# Editing a nanobody against ribosomal protein eL31

The target is large ribosomal subunit protein eL31 from Thermoprotei, possibly a single domain of it.

Target sequence: MSEEGKITRSIHVIPLKRVYWGRRTNRADRAVRLIRKYVRRHFKEAEKIIIDPAVNEYVWSRSREKPPRRVIVEIRFDKEEKTAKVLLIRSSKAKIMSANSK

Starting nanobody, numbered sequentially along the chain: QVQLVESGGGSAQPGGSLRLSCAVSGSSIFTIDMGWFRQAPGKQRELVARINIPINKPNYADSVKGRFTISRDNGWNTVYLQSNSLKPEDSAVYYCNVLVFDEETRDLFLYWGQGTQVTVSS

Every structure here is a model, and every verdict on binding is computed from the modeled interface rather than measured.

## The CDR loops and the target's strands

Were the binder to take on L108H/L110F, the predicted result would be a large loss of binding. In CDR3, L108 rests against target I72 and A94 and forms a backbone hydrogen bond with target K95, while L110 only grazes the target. The variant cannot be placed reliably, but polar histidine may suit that greasy patch poorly.

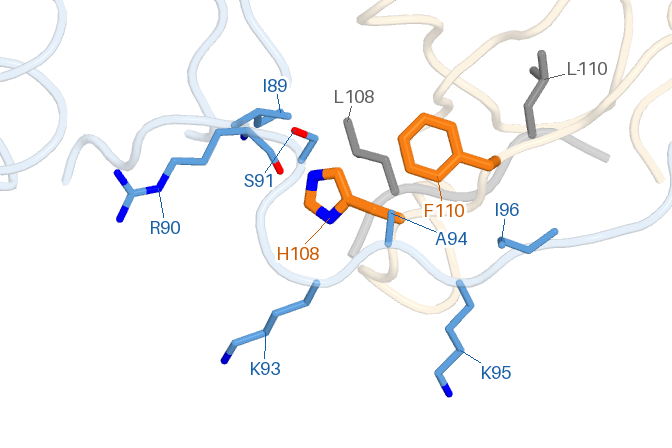
L108H/L110F near target I89, A94 and K95, with old side chains gray, new ones orange and target residues blue. In every panel, a dashed line is a polar contact in that particular model; the text goes by what most predictions agree on, which may be fewer bonds.

The predicted effect of P54F/E103Q on affinity is strongly detrimental, and no dependable complex emerges. The edits put a bulky ring where CDR2's P54 meets target H12 and remove the charge that pairs CDR3's E103 with target R9. Either could be responsible.

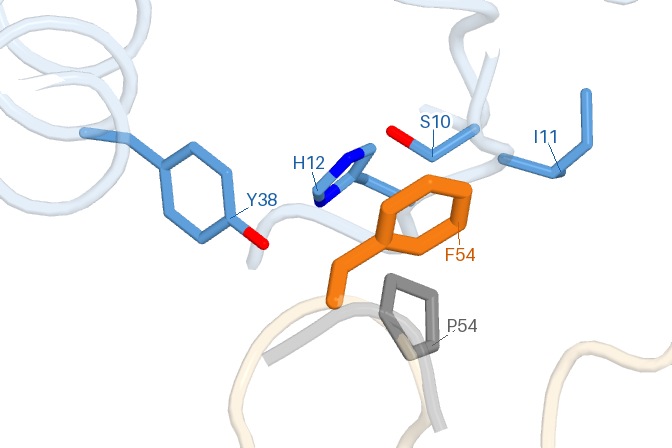
P54F, overlaid on the earlier pose, near target H12 and Y38.

With I32L/Y111E, predicted binding weakens sharply. CDR1's I32 normally leans on target I11, and CDR3's Y111 on target M97. The new arrangement is uncertain, though a carboxylate is plausibly a poor partner for methionine.

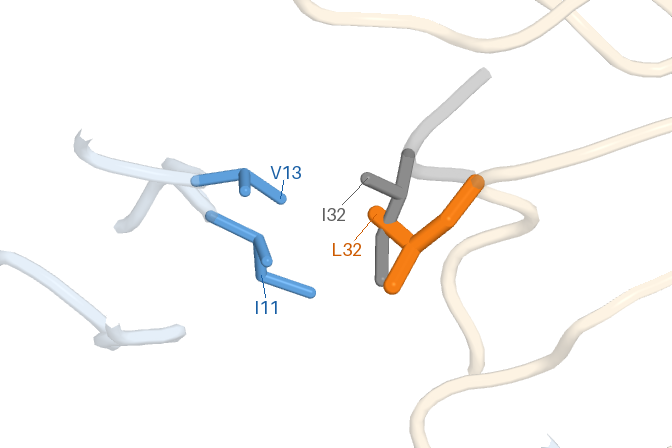
I32L beside target I11 and V13.

D107G/L110Y modifies CDR3, and computed affinity falls steeply, with no convincing placement. Glycine cannot keep D107's salt bridge to target K95 and may loosen the loop, but the tyrosine could also be at fault.

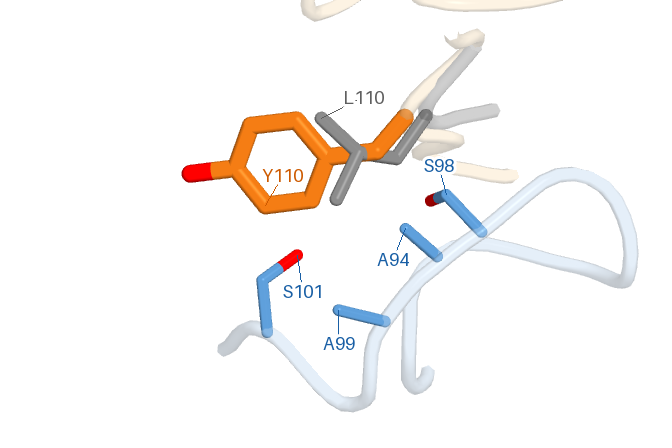
L110Y, overlaid on the earlier pose, near target A94 and S98.

Modeled engagement of the target by the F30D/F109S/L110Q variant wanes. In CDR1, F30 lies across target R9 and I11; aspartate keeps the I11 contact and adds a salt bridge to R9. However, S109 gives up phenylalanine's contact with target K95, and Q110 only skims the surface. The binder shifts: D107 trades its K95 salt bridge for a hydrogen bond to target S92, L108 leaves target A94, and Y111 leaves target M97. One new charge pair apparently cannot offset this. The starting sequence is still the best design so far.

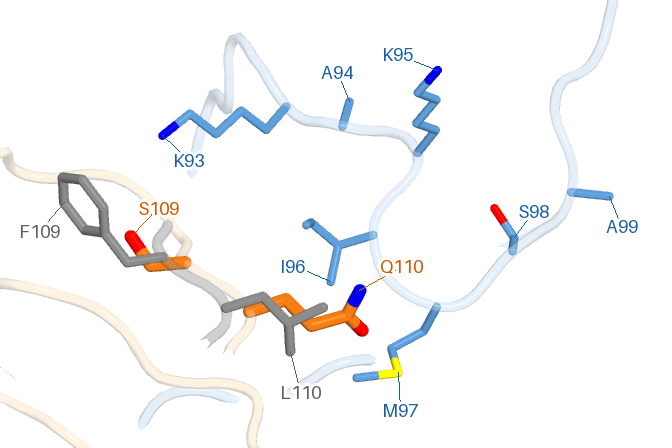
F109S/L110Q along target K95, I96 and M97.

## CDR1, CDR3 and the surfaces at target R9 and M97

Were the binder to adopt F30M/F109Y, the predicted result would be improved binding. Flexible M30 keeps target R9 and I11 and adds S10, while Y109 reaches target M97 as well as K95. Both broaden existing contacts, so neither can take sole credit. This becomes the best design so far.

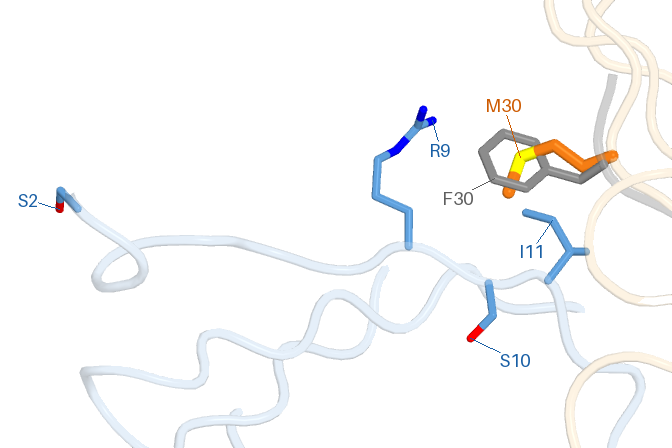
F30M beside target R9, S10 and I11.

No real effect on affinity is expected from M30I/Y111L. I30 retains only target I11, and L111 holds target M97 but loses the ring's contact with A99. L108 also leaves target I72. New contacts from binder W76 to target M1 and S10 may compensate. The edits are not kept.

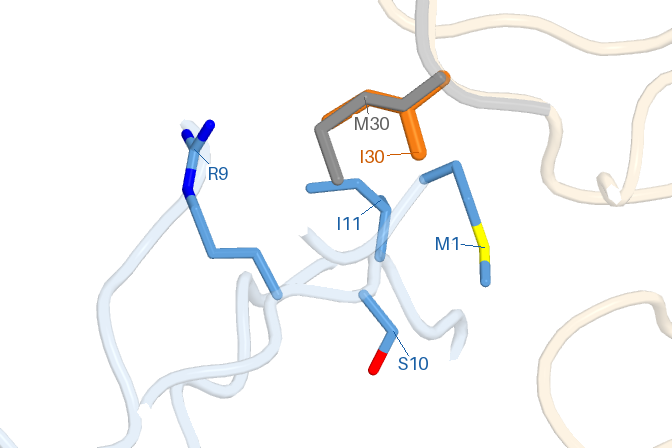
M30I near target M1, R9, S10 and I11.

With E103D/Y111W, predicted binding improves. The shorter acid preserves the salt bridge to target R9, and tryptophan stays against target M97, though not A99. In the framework, Q114 gains target N100 while L4 loses target A99. These exchanges do not clearly explain the gain. Both edits enter the best design so far.

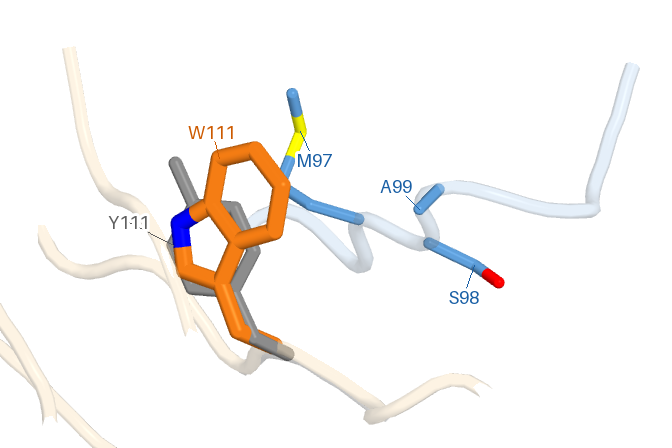
Y111W beside target M97, S98 and A99.

## CDR2 and the CDR3 residues around target A94

P54L/L99E alters CDR2 and CDR3, and computed affinity drops heavily, leaving the binder's position unresolved. Proline is again removed from beside target H12, and a charge replaces a leucine that brushes target A94. Proline's rigidity may matter, but neither of its replacements is tested alone.

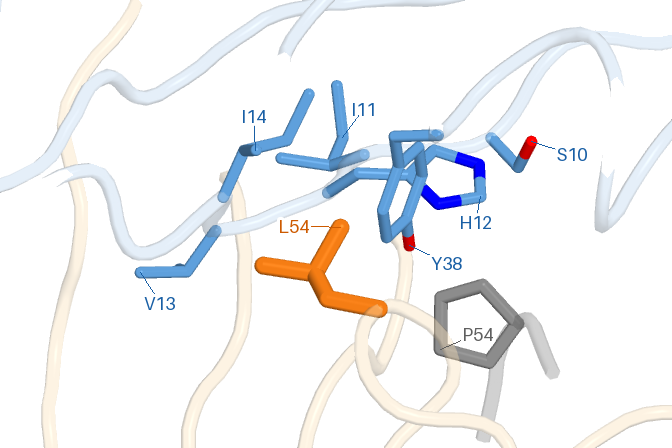
P54L, overlaid on the earlier pose, near target S10, H12 and Y38.

Modeled engagement by the M30L/L99Y/D107E variant intensifies. L30 covers target R9 and I11, dropping S10, and the larger Y99 turns a glancing touch on target A94 into real packing. D107 has by now a hydrogen bond to target S91; E107 keeps it but lies against target K95 without the salt bridge. Binder P54 gains target S10, and L108 gains target I89. Better packing may outweigh the lost charge pair. All three edits join the best design so far.

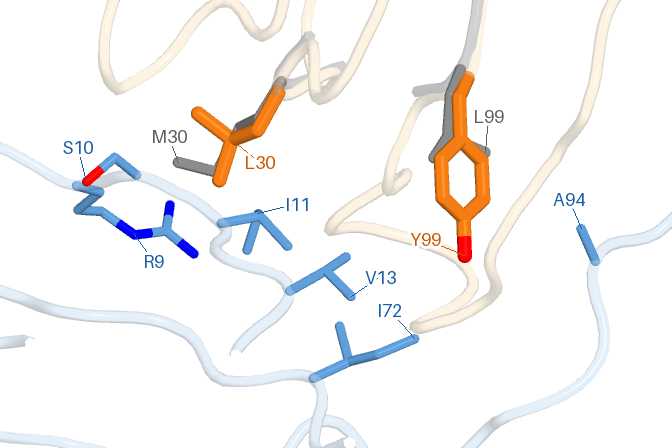
M30L/L99Y with target R9, I11 and A94.

## CDR3 along target K95 to A99

Were the binder to take on Y99S/Y109I/L110I, the predicted result would be a severe loss of binding, with no trustworthy model of the complex. The edits remove the rings covering target A94, K95 and M97. They also change L110, which in the best design so far touches target I96 and forms backbone hydrogen bonds with K95 and M97, like a paired strand. Losing so much aromatic surface is one possible cause.

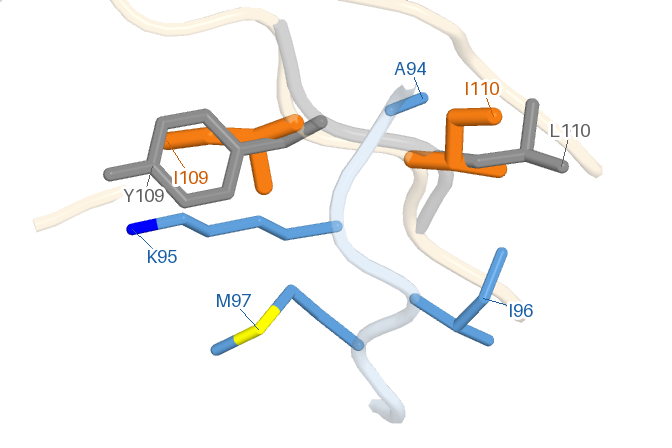
Y109I/L110I, overlaid on the earlier pose, along target K95, I96 and M97.

The expected effect of F101W/R106N/W111F on affinity is highly detrimental. F101 sits against target I11 and I89, where tryptophan may be too large, and W111 now spans target M97, S98 and A99, more than phenylalanine may cover. Removing R106's positive charge near target R9 does not rescue the design, whose placement is unclear.

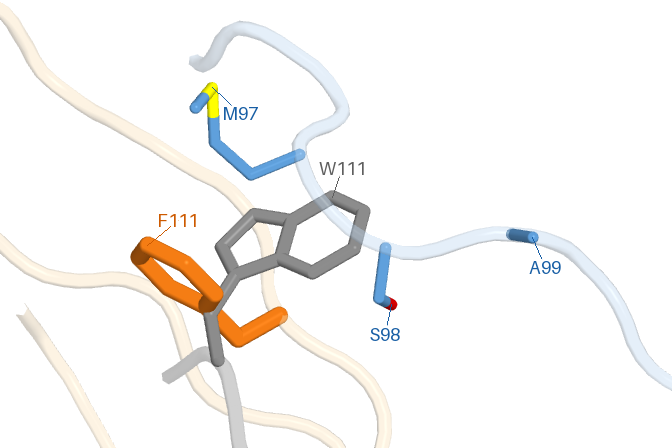
W111F beside target M97, S98 and A99.

With I55M/L110F, predicted binding weakens. CDR2's M55 keeps isoleucine's contact with target H42 and adds Y38 in the same helix. F110 keeps the backbone bonds but contacts target A94 instead of I96. E107 loses its bond to target S91 and L108 leaves target I89, suggesting that a small disturbance of CDR3 outweighs the extra helix contact.

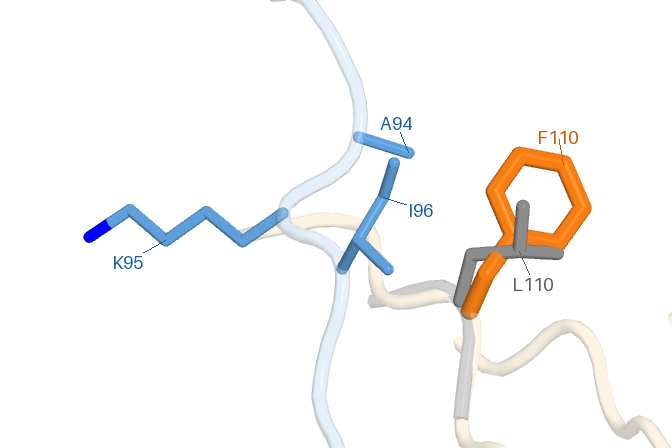
L110F beside target A94, K95 and I96.

## The target's nonpolar patch at I11, I89 and A94

I32T/Y99N/L108E modifies the binder, and its computed affinity plunges. The original side chains cover target I11, A94 and, in L108's case, also I89, S91 and S92. No credible complex is found, perhaps because polar and charged groups pay to shed water against this largely nonpolar surface.

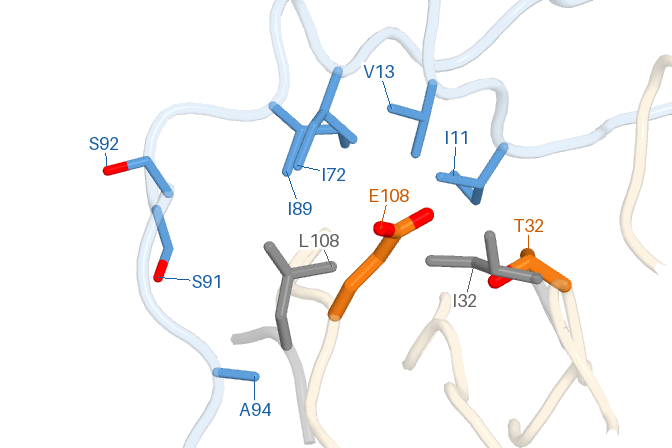
I32T/L108E, overlaid on the earlier pose, near target I11, I89 and A94.

Modeled engagement by the T31I/L108V/W111Y variant wanes greatly. Binder position 31 stays clear of the target either way. V108 keeps the backbone bond to target K95 and the contact with S91, but loses I89, S92 and A94, while Y111 loses target S98. Binder P54, E107 and L110 also shed contacts. Being nonpolar seems insufficient at 108 without leucine's reach.

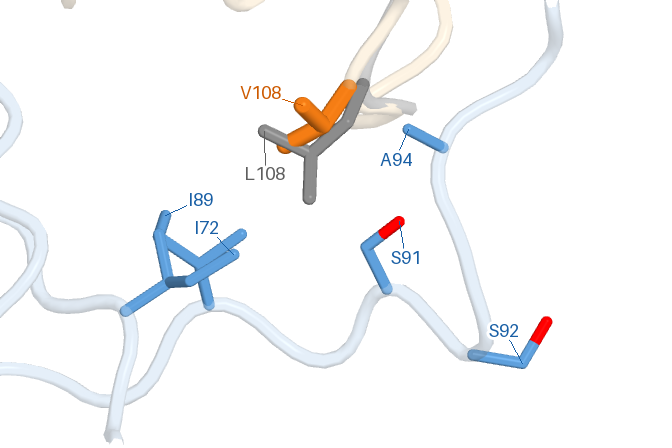
L108V near target I89, S91, S92 and A94.

Were the binder to adopt F101L/R106Y/L108P, the predicted result would be much weaker binding, and the model settles on no reliable arrangement. Leucine offers target I11 and I89 less surface than F101, and tyrosine adds bulk near target R9. Proline lacks a backbone NH, so it could disrupt position 108's pairing with target K95.

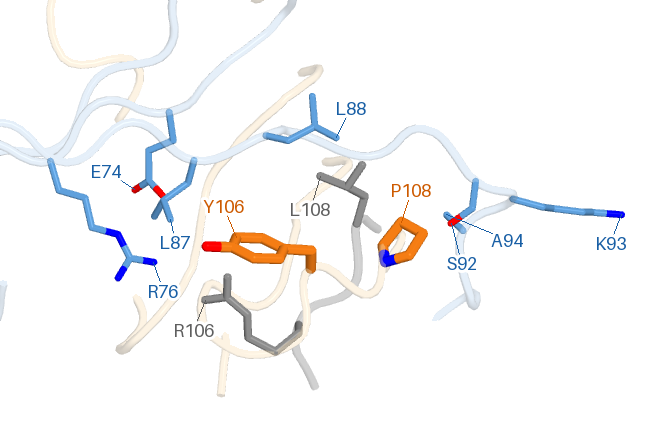
R106Y/L108P near target E74, S92 and A94.

## CDR3 charges and the target's R9 and K95

The predicted effect of R106D/Y109F/L110A on affinity is strongly detrimental. Aspartate would remove the like-charge pairing with target R9, but Y109 loses its hydroxyl beside target K95 and M97, and alanine may not reach target I96. With the binding geometry in doubt, the charge reversal cannot be judged separately.

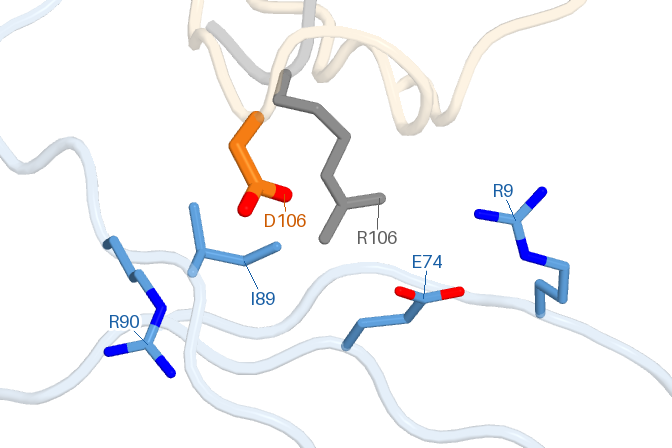
R106D, overlaid on the earlier pose, near target R9 and E74.

With Y99L/L110D/W111Y, predicted binding weakens. L99 again only brushes target A94, Y111 loses target S98, and L108 swaps target I89 for I72. D110 retains both backbone bonds but no longer contacts target I96. The backbone pairing thus survives a very different side chain, yet seems to need the packing around it.

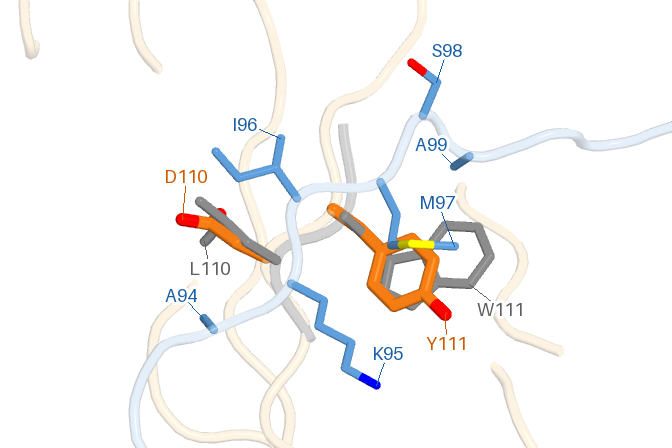
L110D/W111Y along target K95 to A99.

D103G/Y109F changes CDR3, and computed affinity falls sharply. G103 abandons the salt bridge to target R9, whereas F109 keeps tyrosine's contacts with target K95 and M97. E107 forms a salt bridge with K95 but loses its packing there and its bond to target S91, and L110 leaves target I96. The lost R9 pairing is the likelier cause, although the missing hydroxyl may contribute.

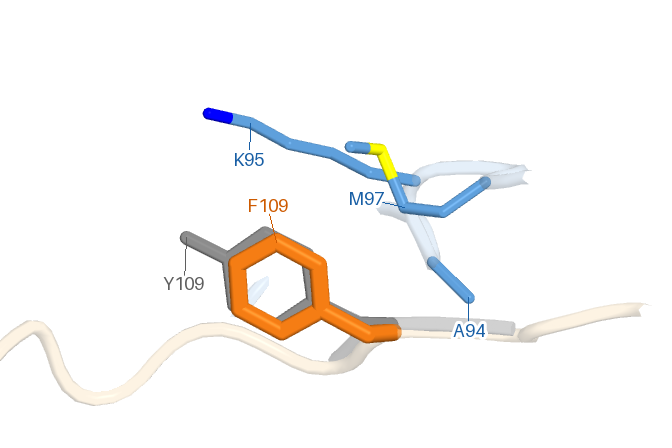
Y109F beside target A94, K95 and M97.

## The whole interface

The best design overall carries F30L/L99Y/E103D/D107E/F109Y/Y111W. It is predicted to bind far better than the start, with moderate confidence in the modeled interface.

Its sequence: QVQLVESGGGSAQPGGSLRLSCAVSGSSILTIDMGWFRQAPGKQRELVARINIPINKPNYADSVKGRFTISRDNGWNTVYLQSNSLKPEDSAVYYCNVYVFDDETRELYLWWGQGTQVTVSS

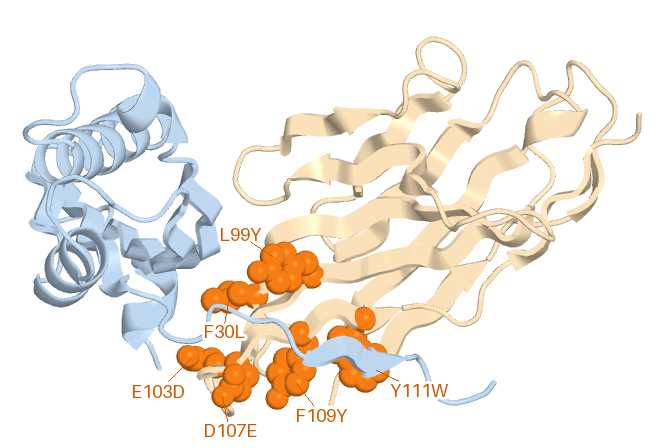
The final complex, with the target pale blue, the binder pale orange and side chains that differ from the start as orange spheres.

The predictions favor a binder that pairs its backbone with target K95, M97 and A99, here through L108, L110 and framework W112, and surrounds that pairing with well-fitted side chains. They favor leucine at 108 against target I89 and A94, leucine at 110 against target I96, tyrosines at 99 and 109, and a large ring at 111 over target M97. Target I11 is best covered by nonpolar residues at binder positions 30, 32 and 101, with some latitude at 30. P54 and I55 meet target H12 and H42. An acid at 103 pairs with target R9, while E107 bonds to target S91 and appears not to need a salt bridge.

Because edits always come in groups, these preferences are inferences. The predictions argue against neutralizing position 103, replacing P54 or F101, shrinking L108 or changing L110, and against putting polar or charged groups on the nonpolar patches.